# Nanobody design against a Gammaproteobacterial N-acetyltransferase domain

The target is an N-acetyltransferase domain-containing protein from Gammaproteobacteria, and the binder is a nanobody. The site poses a mixed chemical problem: aromatic and small hydrophobic side chains lie among arginines, lysines and acids, with strand backbone nearby. A binder must bury greasy surface there without stranding charge. Structures and outcomes alike are computed, not measured: the binding calls come from scoring the interfaces of predicted structures. Whether any of these designs really binds is unknown.

Target sequence: MHIRAYRDSDLPLLCQIFLRAVRETASRDYTPGQIAAWAQVDETRWRQKLADSIGLVAVVNSQPVGFITAIGTHIDLLFVSPDRARQGIGGALIEALCVQYPAQILTVDASITAKPCFTAHGFKVVAEQRVAARGEWFINYRMEKRVALR

Starting nanobody sequence: EVQLLESGGGLVQAGDSLRLSCAASGRTFSDYTFGWFRQAPGKEREFVAAISWYGDSTYYADSVKGRFTISRDNAKNTVYLQMNSLKPEDTAIYYCAARETLGFFMSFGVNRYPYWGQGTQVTVSS

The two are predicted to dock like this:
Amino acid sequence: MHIRAYRDSDLPLLCQIFLRAVRETASRDYTPGQIAAWAQVDETRWRQKLADSIGLVAVVNSQPVGFITAIGTHIDLLFVSPDRARQGIGGALIEALCVQYPAQILTVDASITAKPCFTAHGFKVVAEQRVAARGEWFINYRMEKRVALR
Amino acid sequence: EVQLLESGGGLVQAGDSLRLSCAASGRTFSDYTFGWFRQAPGKEREFVAAISWYGDSTYYADSVKGRFTISRDNAKNTVYLQMNSLKPEDTAIYYCAARETLGFFMSFGVNRYPYWGQGTQVTVSS
């Protein structure tokens, strides 16, 4: 496994990873209505937003298997292919992102599904939050980490 | 990177209506989720309403549900808050706020919105 910067050609595969991760992994924590509301992608808008983001992609056997993105110091997306679950890929992406933010505070609004991974990598919950998508209500967790100087 | 300017506040009587406007300039208007927040004297800023960047989902604080309507006009780069059946407890400075997101979740927390307008005063007398 190696981690590299996102490039525009990755986008279709990252969208597939996102959709599968929500439908197959996160579905254990959420209702079918919540999954339907969450598991939607507009590739044009994703491309525009990712152009303004720091993005890292985990690659195994020349294939993208996970990704993390940040807008400024706020982590926006973290998803791993269900085919590679529980292989430490999420943690490796978090740690690789942290290397780029020495002595800064990173934030994330972590889903129920993602919270344990962030906790294991030094993020602390500062608030439980009620959020919404397309007519459905969700709980997520505002978490923060002060990244070491080196 | 987006600049926000609220207008339409004023002094009104209980039961009246007002429409607030938030003009947005800068980056592409359609890339933002917008919210309205308010701050009464001596209180913390609180969520009022939000509208998704698609424009297809709206959310309201319980205290305003059924009375207030948020909408957006992408051609005019403007977000609106229609406030009907106003009450003295609606007296506050009203702020327009924006965030860039991929649209997965609508947040209601003040600290989740990086861009803010200057605010417009709404005063509702009994």

Numbering is sequential along each chain. On the target, Trp38, Val131, Ala132, Ala133, Trp137 and Phe138 supply hydrophobic surface, Arg45, Lys49, Arg130, Arg134 and Arg142 positive charge, and Asp52, Asp76 and Asp109 negative charge. The starting nanobody, the first baseline, had no reliably predicted placement on the target, so its contacts could not be listed.

## 1. Y59V/F105L

This mutant combined Y59V in CDR2 with F105L in CDR3. Its predicted affinity was lower than the starting design's, so the baseline stayed. Both substitutions kept a hydrophobic side chain but removed an aromatic ring, and Y59V also removed a hydroxyl. Neither model placed the binder reliably, so the contacts cannot explain the loss or divide it between the two positions.

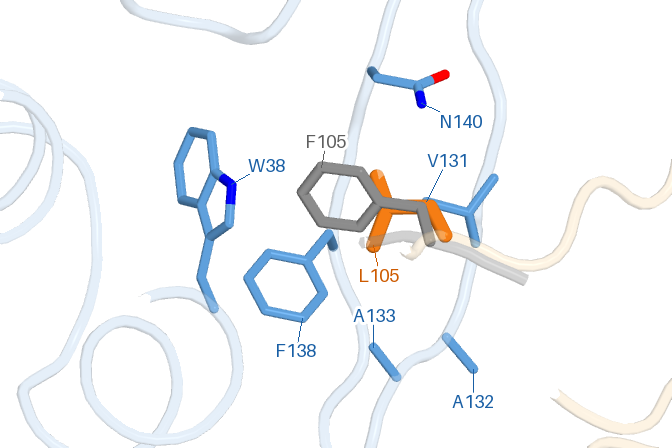
Close-up of F105L, with the old side chain gray, the new one orange and target residues blue, among them Trp38, Val131, Ala133 and Phe138. In every panel, a dashed line is a polar contact in that particular model; the text follows the consensus of the predictions, so the two can differ.

## 2. Y54F/F104R/F105L

Here Y54F in CDR2 joined F104R and F105L in CDR3. The mutant ranked worse in the predictions, and the baseline was kept. Y54F removed only a hydroxyl, F104R exchanged an aromatic ring for a positive charge, and F105L gave up another ring. With no dependable pose before or after, the contacts leave the result unexplained.

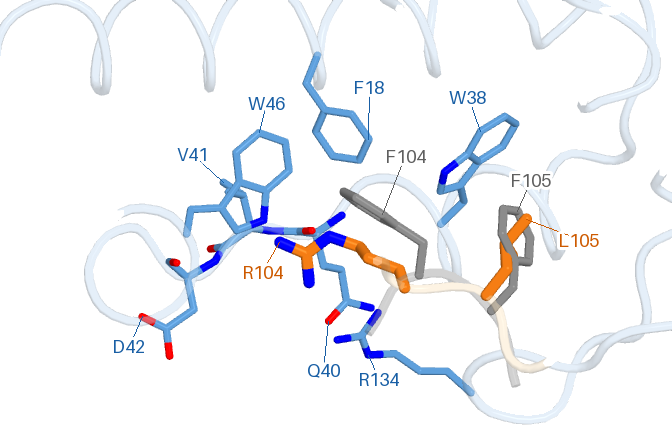
Close-up of F104R and F105L, with target residues including Phe18, Trp38, Trp46 and Arg134.

## 3. F104P/F105Y/F108D

Three CDR3 phenylalanines changed together: F104P, F105Y and F108D. The result was a predicted loss, leaving the baseline as it was. Proline is smaller and stiffens the backbone, tyrosine adds a hydroxyl to the ring, and aspartate replaces a ring with negative charge. The binder's placement was uncertain in both models, so none of the three can be singled out.

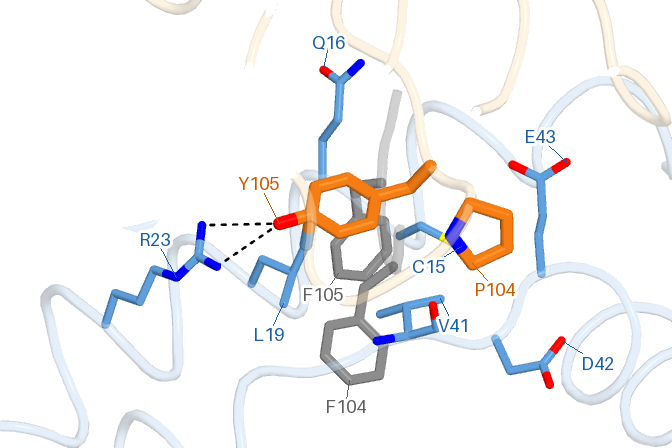
Close-up of F105Y and F104P, the old binder laid onto the new pose, with target residues including Leu19, Arg23, Val41 and Asp42.

## 4. Y54W/F105L/S107N

The next mutant carried Y54W in CDR2 with F105L and S107N in CDR3. Predicted affinity was again lower, and the baseline did not change. Y54W enlarged an aromatic side chain, F105L removed one, and S107N substituted a larger polar group for a small one. No trustworthy contacts were available for either version, so the cause stays open.

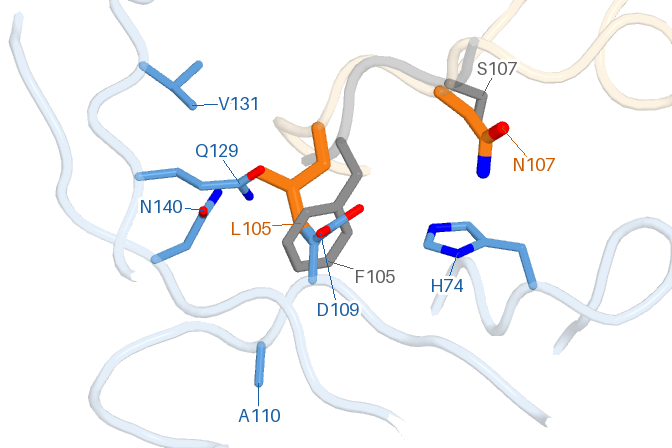
Close-up of F105L and S107N, the old binder laid onto the new pose, with target residues including His74, Asp109, Gln129 and Val131.

## 5. Y59M/F105D/M106W

Y59M in CDR2 was tested with F105D and M106W in CDR3. This mutant ranked worse by prediction, so the starting design remained the baseline. Methionine is flexible and hydrophobic but not aromatic, F105D put a charge where a ring had been, and M106W added bulk. Once more, neither pose was firm enough to connect the loss to a contact.

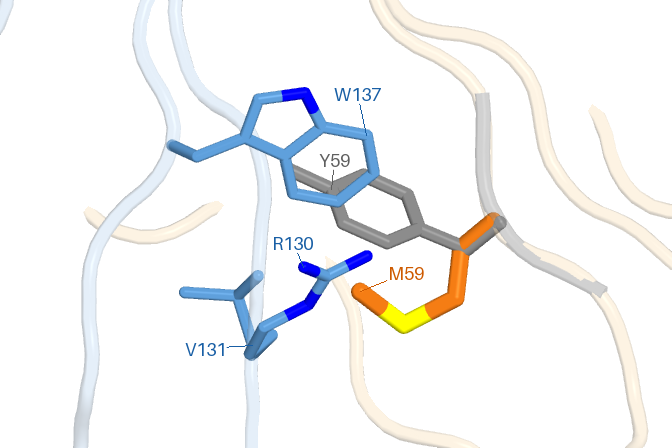
Close-up of Y59M, the old binder laid onto the new pose, with target residues Arg130, Val131 and Trp137.

## 6. S57D

A single CDR2 substitution, S57D, was made. Predicted affinity was higher, and this mutant became the baseline. The binder now had a confident placement, in which the side chain of Asp57 hydrogen-bonded to the backbone of target Arg134 and lay against that residue. What Ser57 had done is unknown, since the earlier pose was unreliable. A negative side chain beside a positive arginine is a plausible reason for the gain.

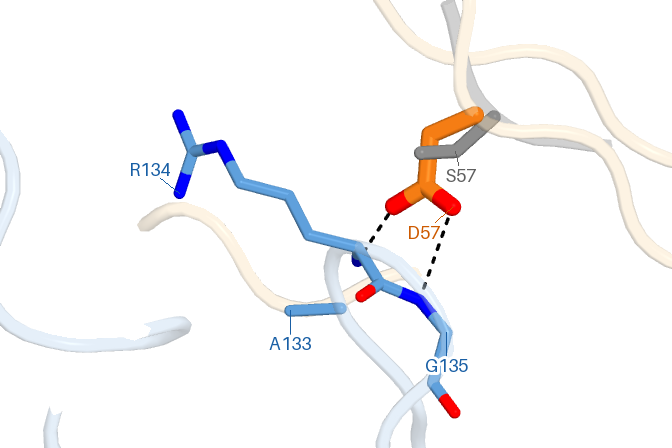
Close-up of S57D, with target residues Ala133, Arg134 and Gly135.

## 7. W53L/F105W/R112K

This mutant joined W53L in CDR2 to F105W and R112K in CDR3. It showed a predicted loss, and the S57D baseline stood. Trp53 had rested on target Arg45, whereas Leu53 held no steady contact. Phe105 had filled a pocket of Trp38, Val131, Ala133 and Phe138; Trp105 kept all but Ala133. Arg112 gave up its salt bridge with Asp109 when it became Lys112, which hydrogen-bonded to Gln129 instead. Binder Tyr59 also lost its packing on Trp137. The larger tryptophan may have fitted the pocket less well, but the three effects cannot be separated.

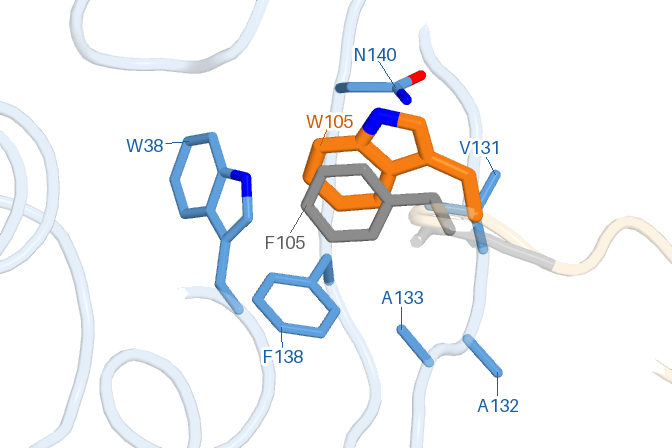
Close-up of F105W, with target residues including Trp38, Val131, Ala133 and Phe138.

## 8. Y59D/G103T

Y59D in CDR2 was paired with G103T in CDR3. Predicted affinity was far lower, and the baseline was unchanged. Tyr59 had packed on target Ala132 and Trp137 while its side chain hydrogen-bonded to the backbone of Ala133, Arg134 and Gly135. Gly103 had made only marginal contact with Asp76 and Leu77. The mutant had no reliable placement, so the new contacts are unknown. A charged aspartate probably replaces an aromatic ring poorly against Trp137, though G103T may have contributed.

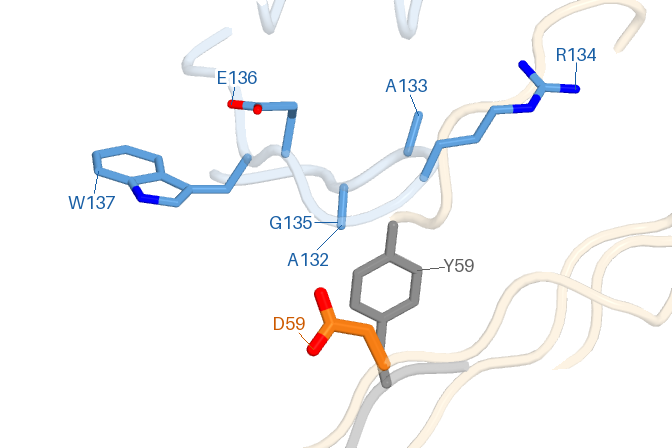
Close-up of Y59D, with target residues including Ala132, Arg134, Gly135 and Trp137.

## 9. F104P/M106I

Two CDR3 substitutions, F104P and M106I, were made together. The mutant ranked far better in the predictions and became the baseline. Phe104 had only grazed Phe18, Trp38, Ala132 and Ala133, while Pro104 settled against Trp38 and Ala133. Ile106 kept the backbone-to-backbone hydrogen bond with Ala132 but not methionine's side-chain packing there. Elsewhere, the backbones of binder Asp31 and Trp53 gained hydrogen bonds to Lys49 and Arg45. Compact, hydrophobic proline may suit the Trp38 surface better than a loosely held phenylalanine, but the pair shares the credit.

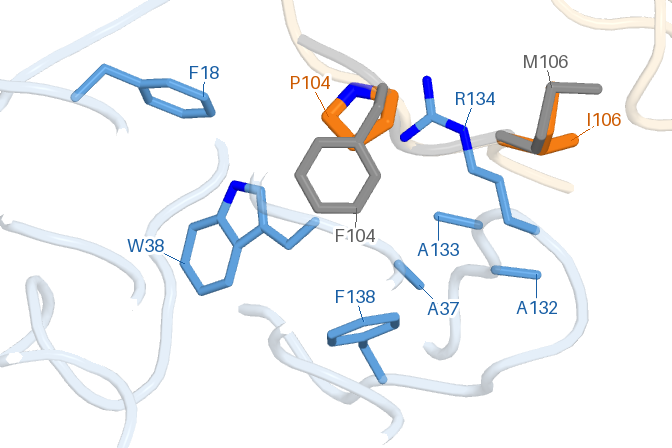
Close-up of F104P and M106I, with target residues including Trp38, Ala132, Ala133 and Phe138.

## 10. Y59T/L102Y/S107I

This mutant carried Y59T in CDR2 with L102Y and S107I in CDR3. A large predicted loss followed, and the baseline held. Thr59 kept contact with Ala132 but lost Trp137 and the hydrogen bonds to the backbone of Arg134 and Gly135. Leu102 had sat among Trp46, Lys49, Leu50 and Leu77, with its backbone bonded to Asp76; Tyr102 moved to Ile71 and His74. Ile107 gained packing on Val131. The bulkier, more polar tyrosine may not fit leucine's place, but the joint change prevents a firm assignment.

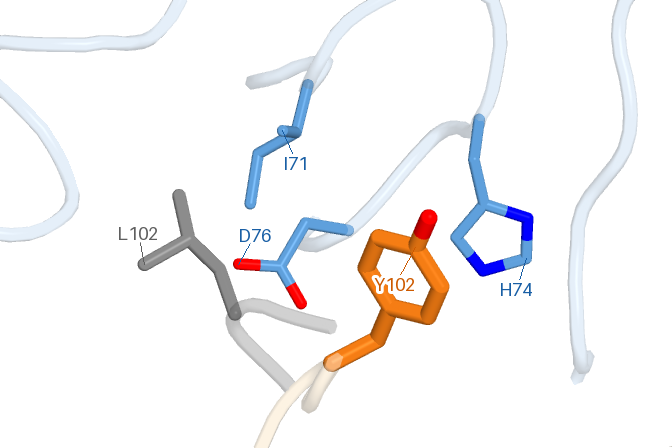
Close-up of L102Y, the old binder laid onto the new pose, with target residues Ile71, His74 and Asp76.

## 11. L102I/F108Y/R112S

Three CDR3 positions changed: L102I, F108Y and R112S. Predicted affinity was lower, so the baseline was retained. Ile102 preserved every listed contact of Leu102. Tyr108 gained a backbone-to-backbone hydrogen bond with Arg130 and still packed on Val131, Ala132 and Trp137. Ser112, however, kept only a hydrogen bond to Gln129, where Arg112 had also bonded to His74 and formed a salt bridge with Asp109. Loss of the positive charge at 112 is a likely contributor, not an isolated cause.

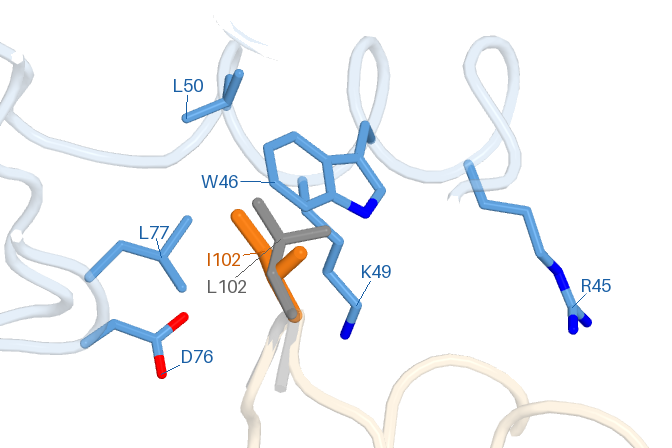
Close-up of L102I, with target residues including Trp46, Lys49, Leu50 and Leu77.

## 12. F105T/F108L/R112H

F105T, F108L and R112H, all in CDR3, were combined. The mutant ranked far worse by prediction, and the baseline stayed in place. Phe105 had touched Trp38, Val131, Ala133 and Phe138, while Thr105 reached only Val131. Phe108 had covered Arg130, Val131, Ala132 and Trp137, while Leu108 kept only Trp137. His112 retained Gln129 but lost the salt bridge with Asp109. The smaller side chains at 105 and 108 probably buried less hydrophobic surface, although the three substitutions were not separated.

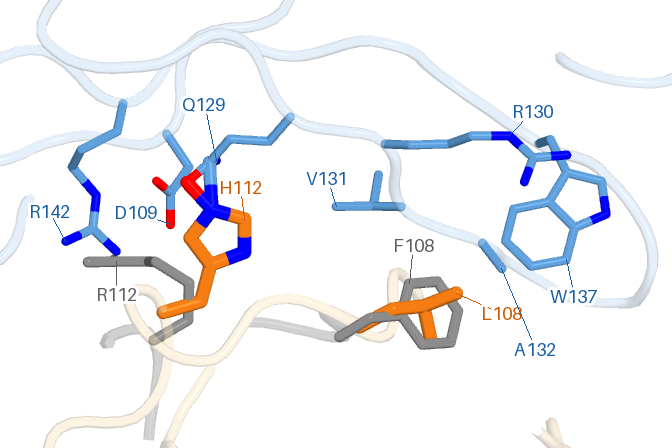
Close-up of R112H and F108L, with target residues including Asp109, Gln129, Val131 and Trp137.

## 13. D31G/Y54F/I106F

One substitution fell in each CDR: D31G, Y54F and I106F. The prediction was a large loss of affinity, with no change of baseline. Asp31 had contacted Lys49 through its side chain and a backbone hydrogen bond; Gly31 only skimmed Ile71. Phe54 moved from Arg134 to Arg45 and Gln48, while Phe106 kept the backbone pairing with Ala132. The whole pose shifted, and Asp57 lost its bond to the Arg134 backbone. Removing the acidic side chain near Lys49 may have contributed, but so wide a shift obscures each substitution's share.

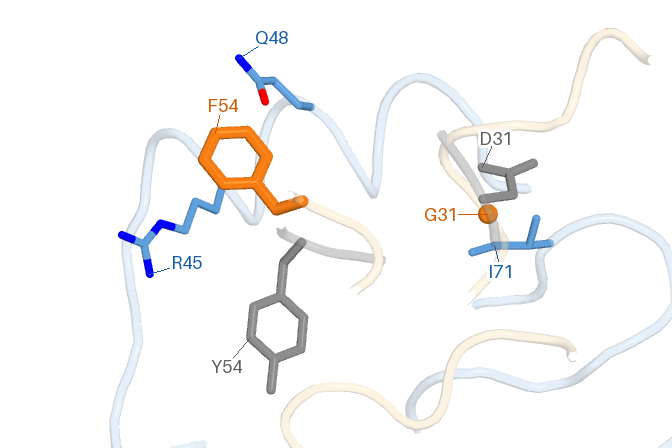
Close-up of Y54F and D31G, the old binder laid onto the new pose, with target residues Arg45, Gln48 and Ile71.

## 14. Y59P

Y59P in CDR2 was tested alone. It gave a predicted loss, and the baseline remained. Tyr59's packing on Ala132 and Trp137 vanished, as did its side-chain hydrogen bonds to the backbone of Arg134 and Gly135; Pro59 held no steady target contact. The backbones of binder Asp31 and Thr101 also lost their hydrogen bonds to Lys49. Proline has neither an aromatic ring nor a hydroxyl, which probably accounts for much of the loss.

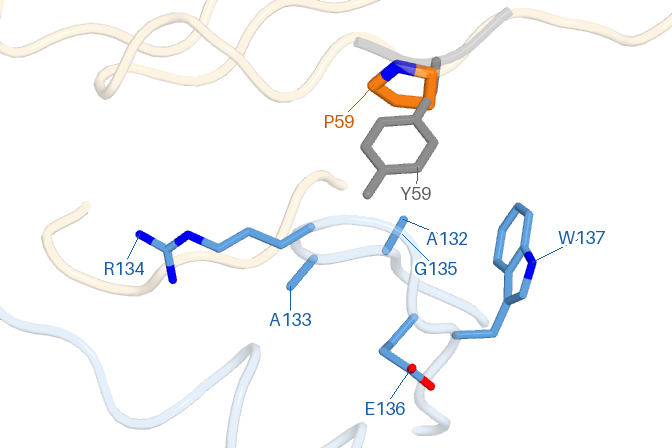
Close-up of Y59P, with target residues including Ala132, Arg134, Gly135 and Trp137.

## 15. W53N

W53N, also in CDR2, was a lone substitution. Predicted affinity was essentially unchanged, and the baseline was not replaced. Asn53 kept the backbone hydrogen bond to Arg45 but not the tryptophan's packing there. Binder Tyr54 moved from Arg134 to Arg45, and Asp56 formed a salt bridge with Arg134, while Asp31 and Thr101 lost backbone bonds to Lys49. The new charge pair may have offset those losses.

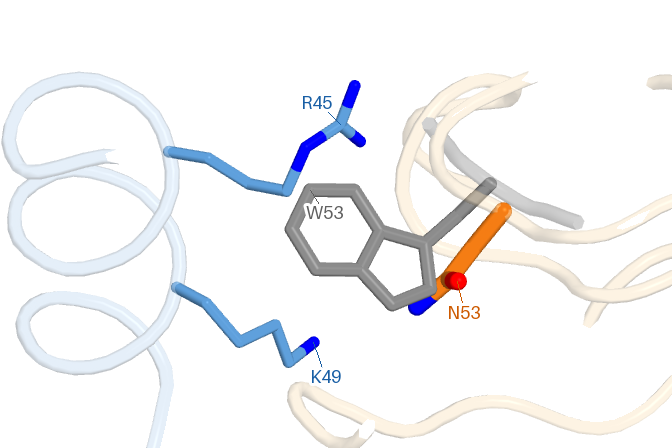
Close-up of W53N, with target residues Arg45 and Lys49.

## 16. T101L/L102M/G103N

Three neighbouring CDR3 residues changed: T101L, L102M and G103N. Predicted affinity was higher, and this mutant became the baseline. Leu101 kept the backbone bond to Lys49, gave up threonine's side-chain hydrogen bond to Asp76, and packed on Ile71, His74 and Asp76. Met102 retained all of Leu102's listed contacts. Asn103 bonded to Asp76 through both backbone and side chain, where Gly103 had made only slight contact. Added hydrophobic contact at 101 and polar contact at 103 may both have helped; no variant separates them.

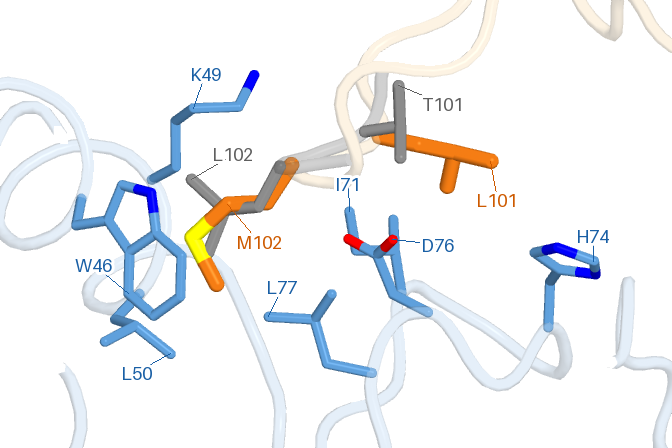
Close-up of L102M and T101L, with target residues including Trp46, Lys49, Ile71 and Leu77.

## 17. S30T/W53L

S30T in CDR1 was combined with W53L in CDR2. The mutant ranked worse in the predictions, leaving the baseline intact. Ser30's backbone had bonded to Arg45, while Thr30 held no steady contact. Leu53 still packed on Arg45 but lost Lys49 and the backbone bond to Arg45. Binder Glu100 gained a salt bridge with Lys49, yet Asp31 and Leu101 lost their backbone bonds to that lysine. Leucine's smaller surface may partly explain the loss, though S30T is not excluded.

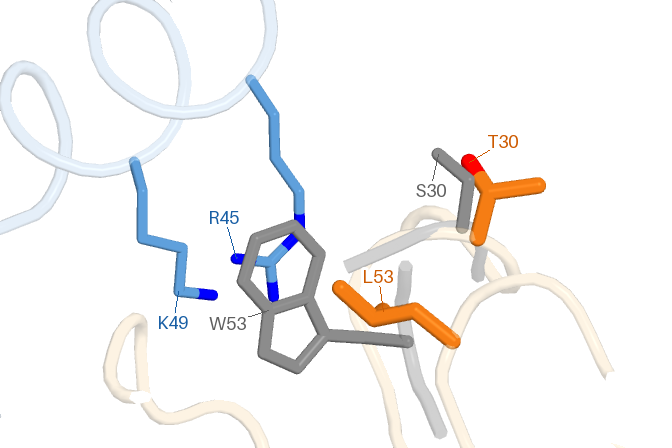
Close-up of W53L and S30T, with target residues Arg45 and Lys49.

## 18. D31E

D31E in CDR1 was made alone. It left predicted affinity about level with the baseline, which was kept. Glu31 preserved the backbone hydrogen bond to Lys49 and added packing on Gln48 and Lys49. Like Asp31, it sat near the like-charged Asp52. The two acids carry the same charge, which fits the similar result.

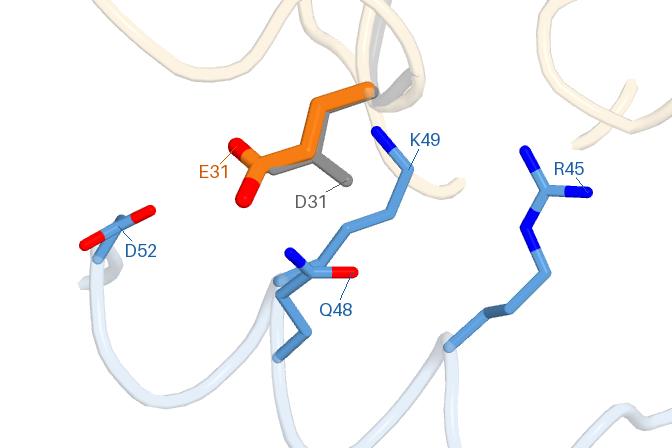
Close-up of D31E, with target residues Arg45, Gln48, Lys49 and Asp52.

## The best design and what the target wants

The best design overall was the T101L/L102M/G103N mutant, which also carried S57D, F104P and M106I. It ranked far better than the starting nanobody in the predictions, with a confident modelled interface.

Final nanobody sequence: EVQLLESGGGLVQAGDSLRLSCAASGRTFSDYTFGWFRQAPGKEREFVAAISWYGDDTYYADSVKGRFTISRDNAKNTVYLQMNSLKPEDTAIYYCAARELMNPFISFGVNRYPYWGQGTQVTVSS

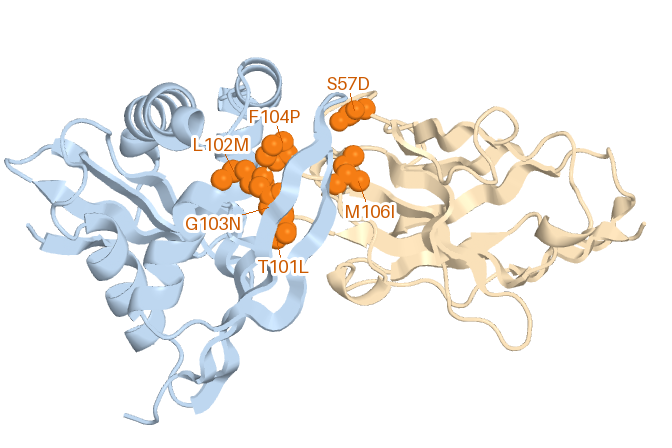
The whole final complex, target pale blue and binder pale orange, with side chains that differ from the start as orange spheres.

In CDR2, the predictions favor tyrosine at 59, where the ring meets Ala132 and Trp137 and the side chain bonds to the backbone of Arg134 and Gly135. Every replacement ranked worse, including proline tested alone. They also favor aspartate at 57, beside Arg134. Position 53 is more forgiving: asparagine alone matched tryptophan, while leucine appeared only in losing combinations.

In CDR3, phenylalanine at 105 suits the hydrophobic pocket of Trp38, Val131, Ala133 and Phe138. Leucine, tyrosine, tryptophan, threonine and aspartate there all accompanied losses, though never alone. Phenylalanine at 108 and arginine at 112 have similar, equally unisolated support. Proline at 104 came with a large gain beside M106I but a loss beside F105Y and F108D, so its value may depend on its neighbours. Leucine at 101, methionine at 102 and asparagine at 103 are favored as a set around Lys49, Ile71 and Asp76.

In CDR1, an acid at 31 suits Lys49, and aspartate and glutamate appear interchangeable. The predictions advise against a charge in place of Tyr59, shrinking the phenylalanines at 105 and 108 together, and changing several contact residues at once when the aim is to learn which one matters.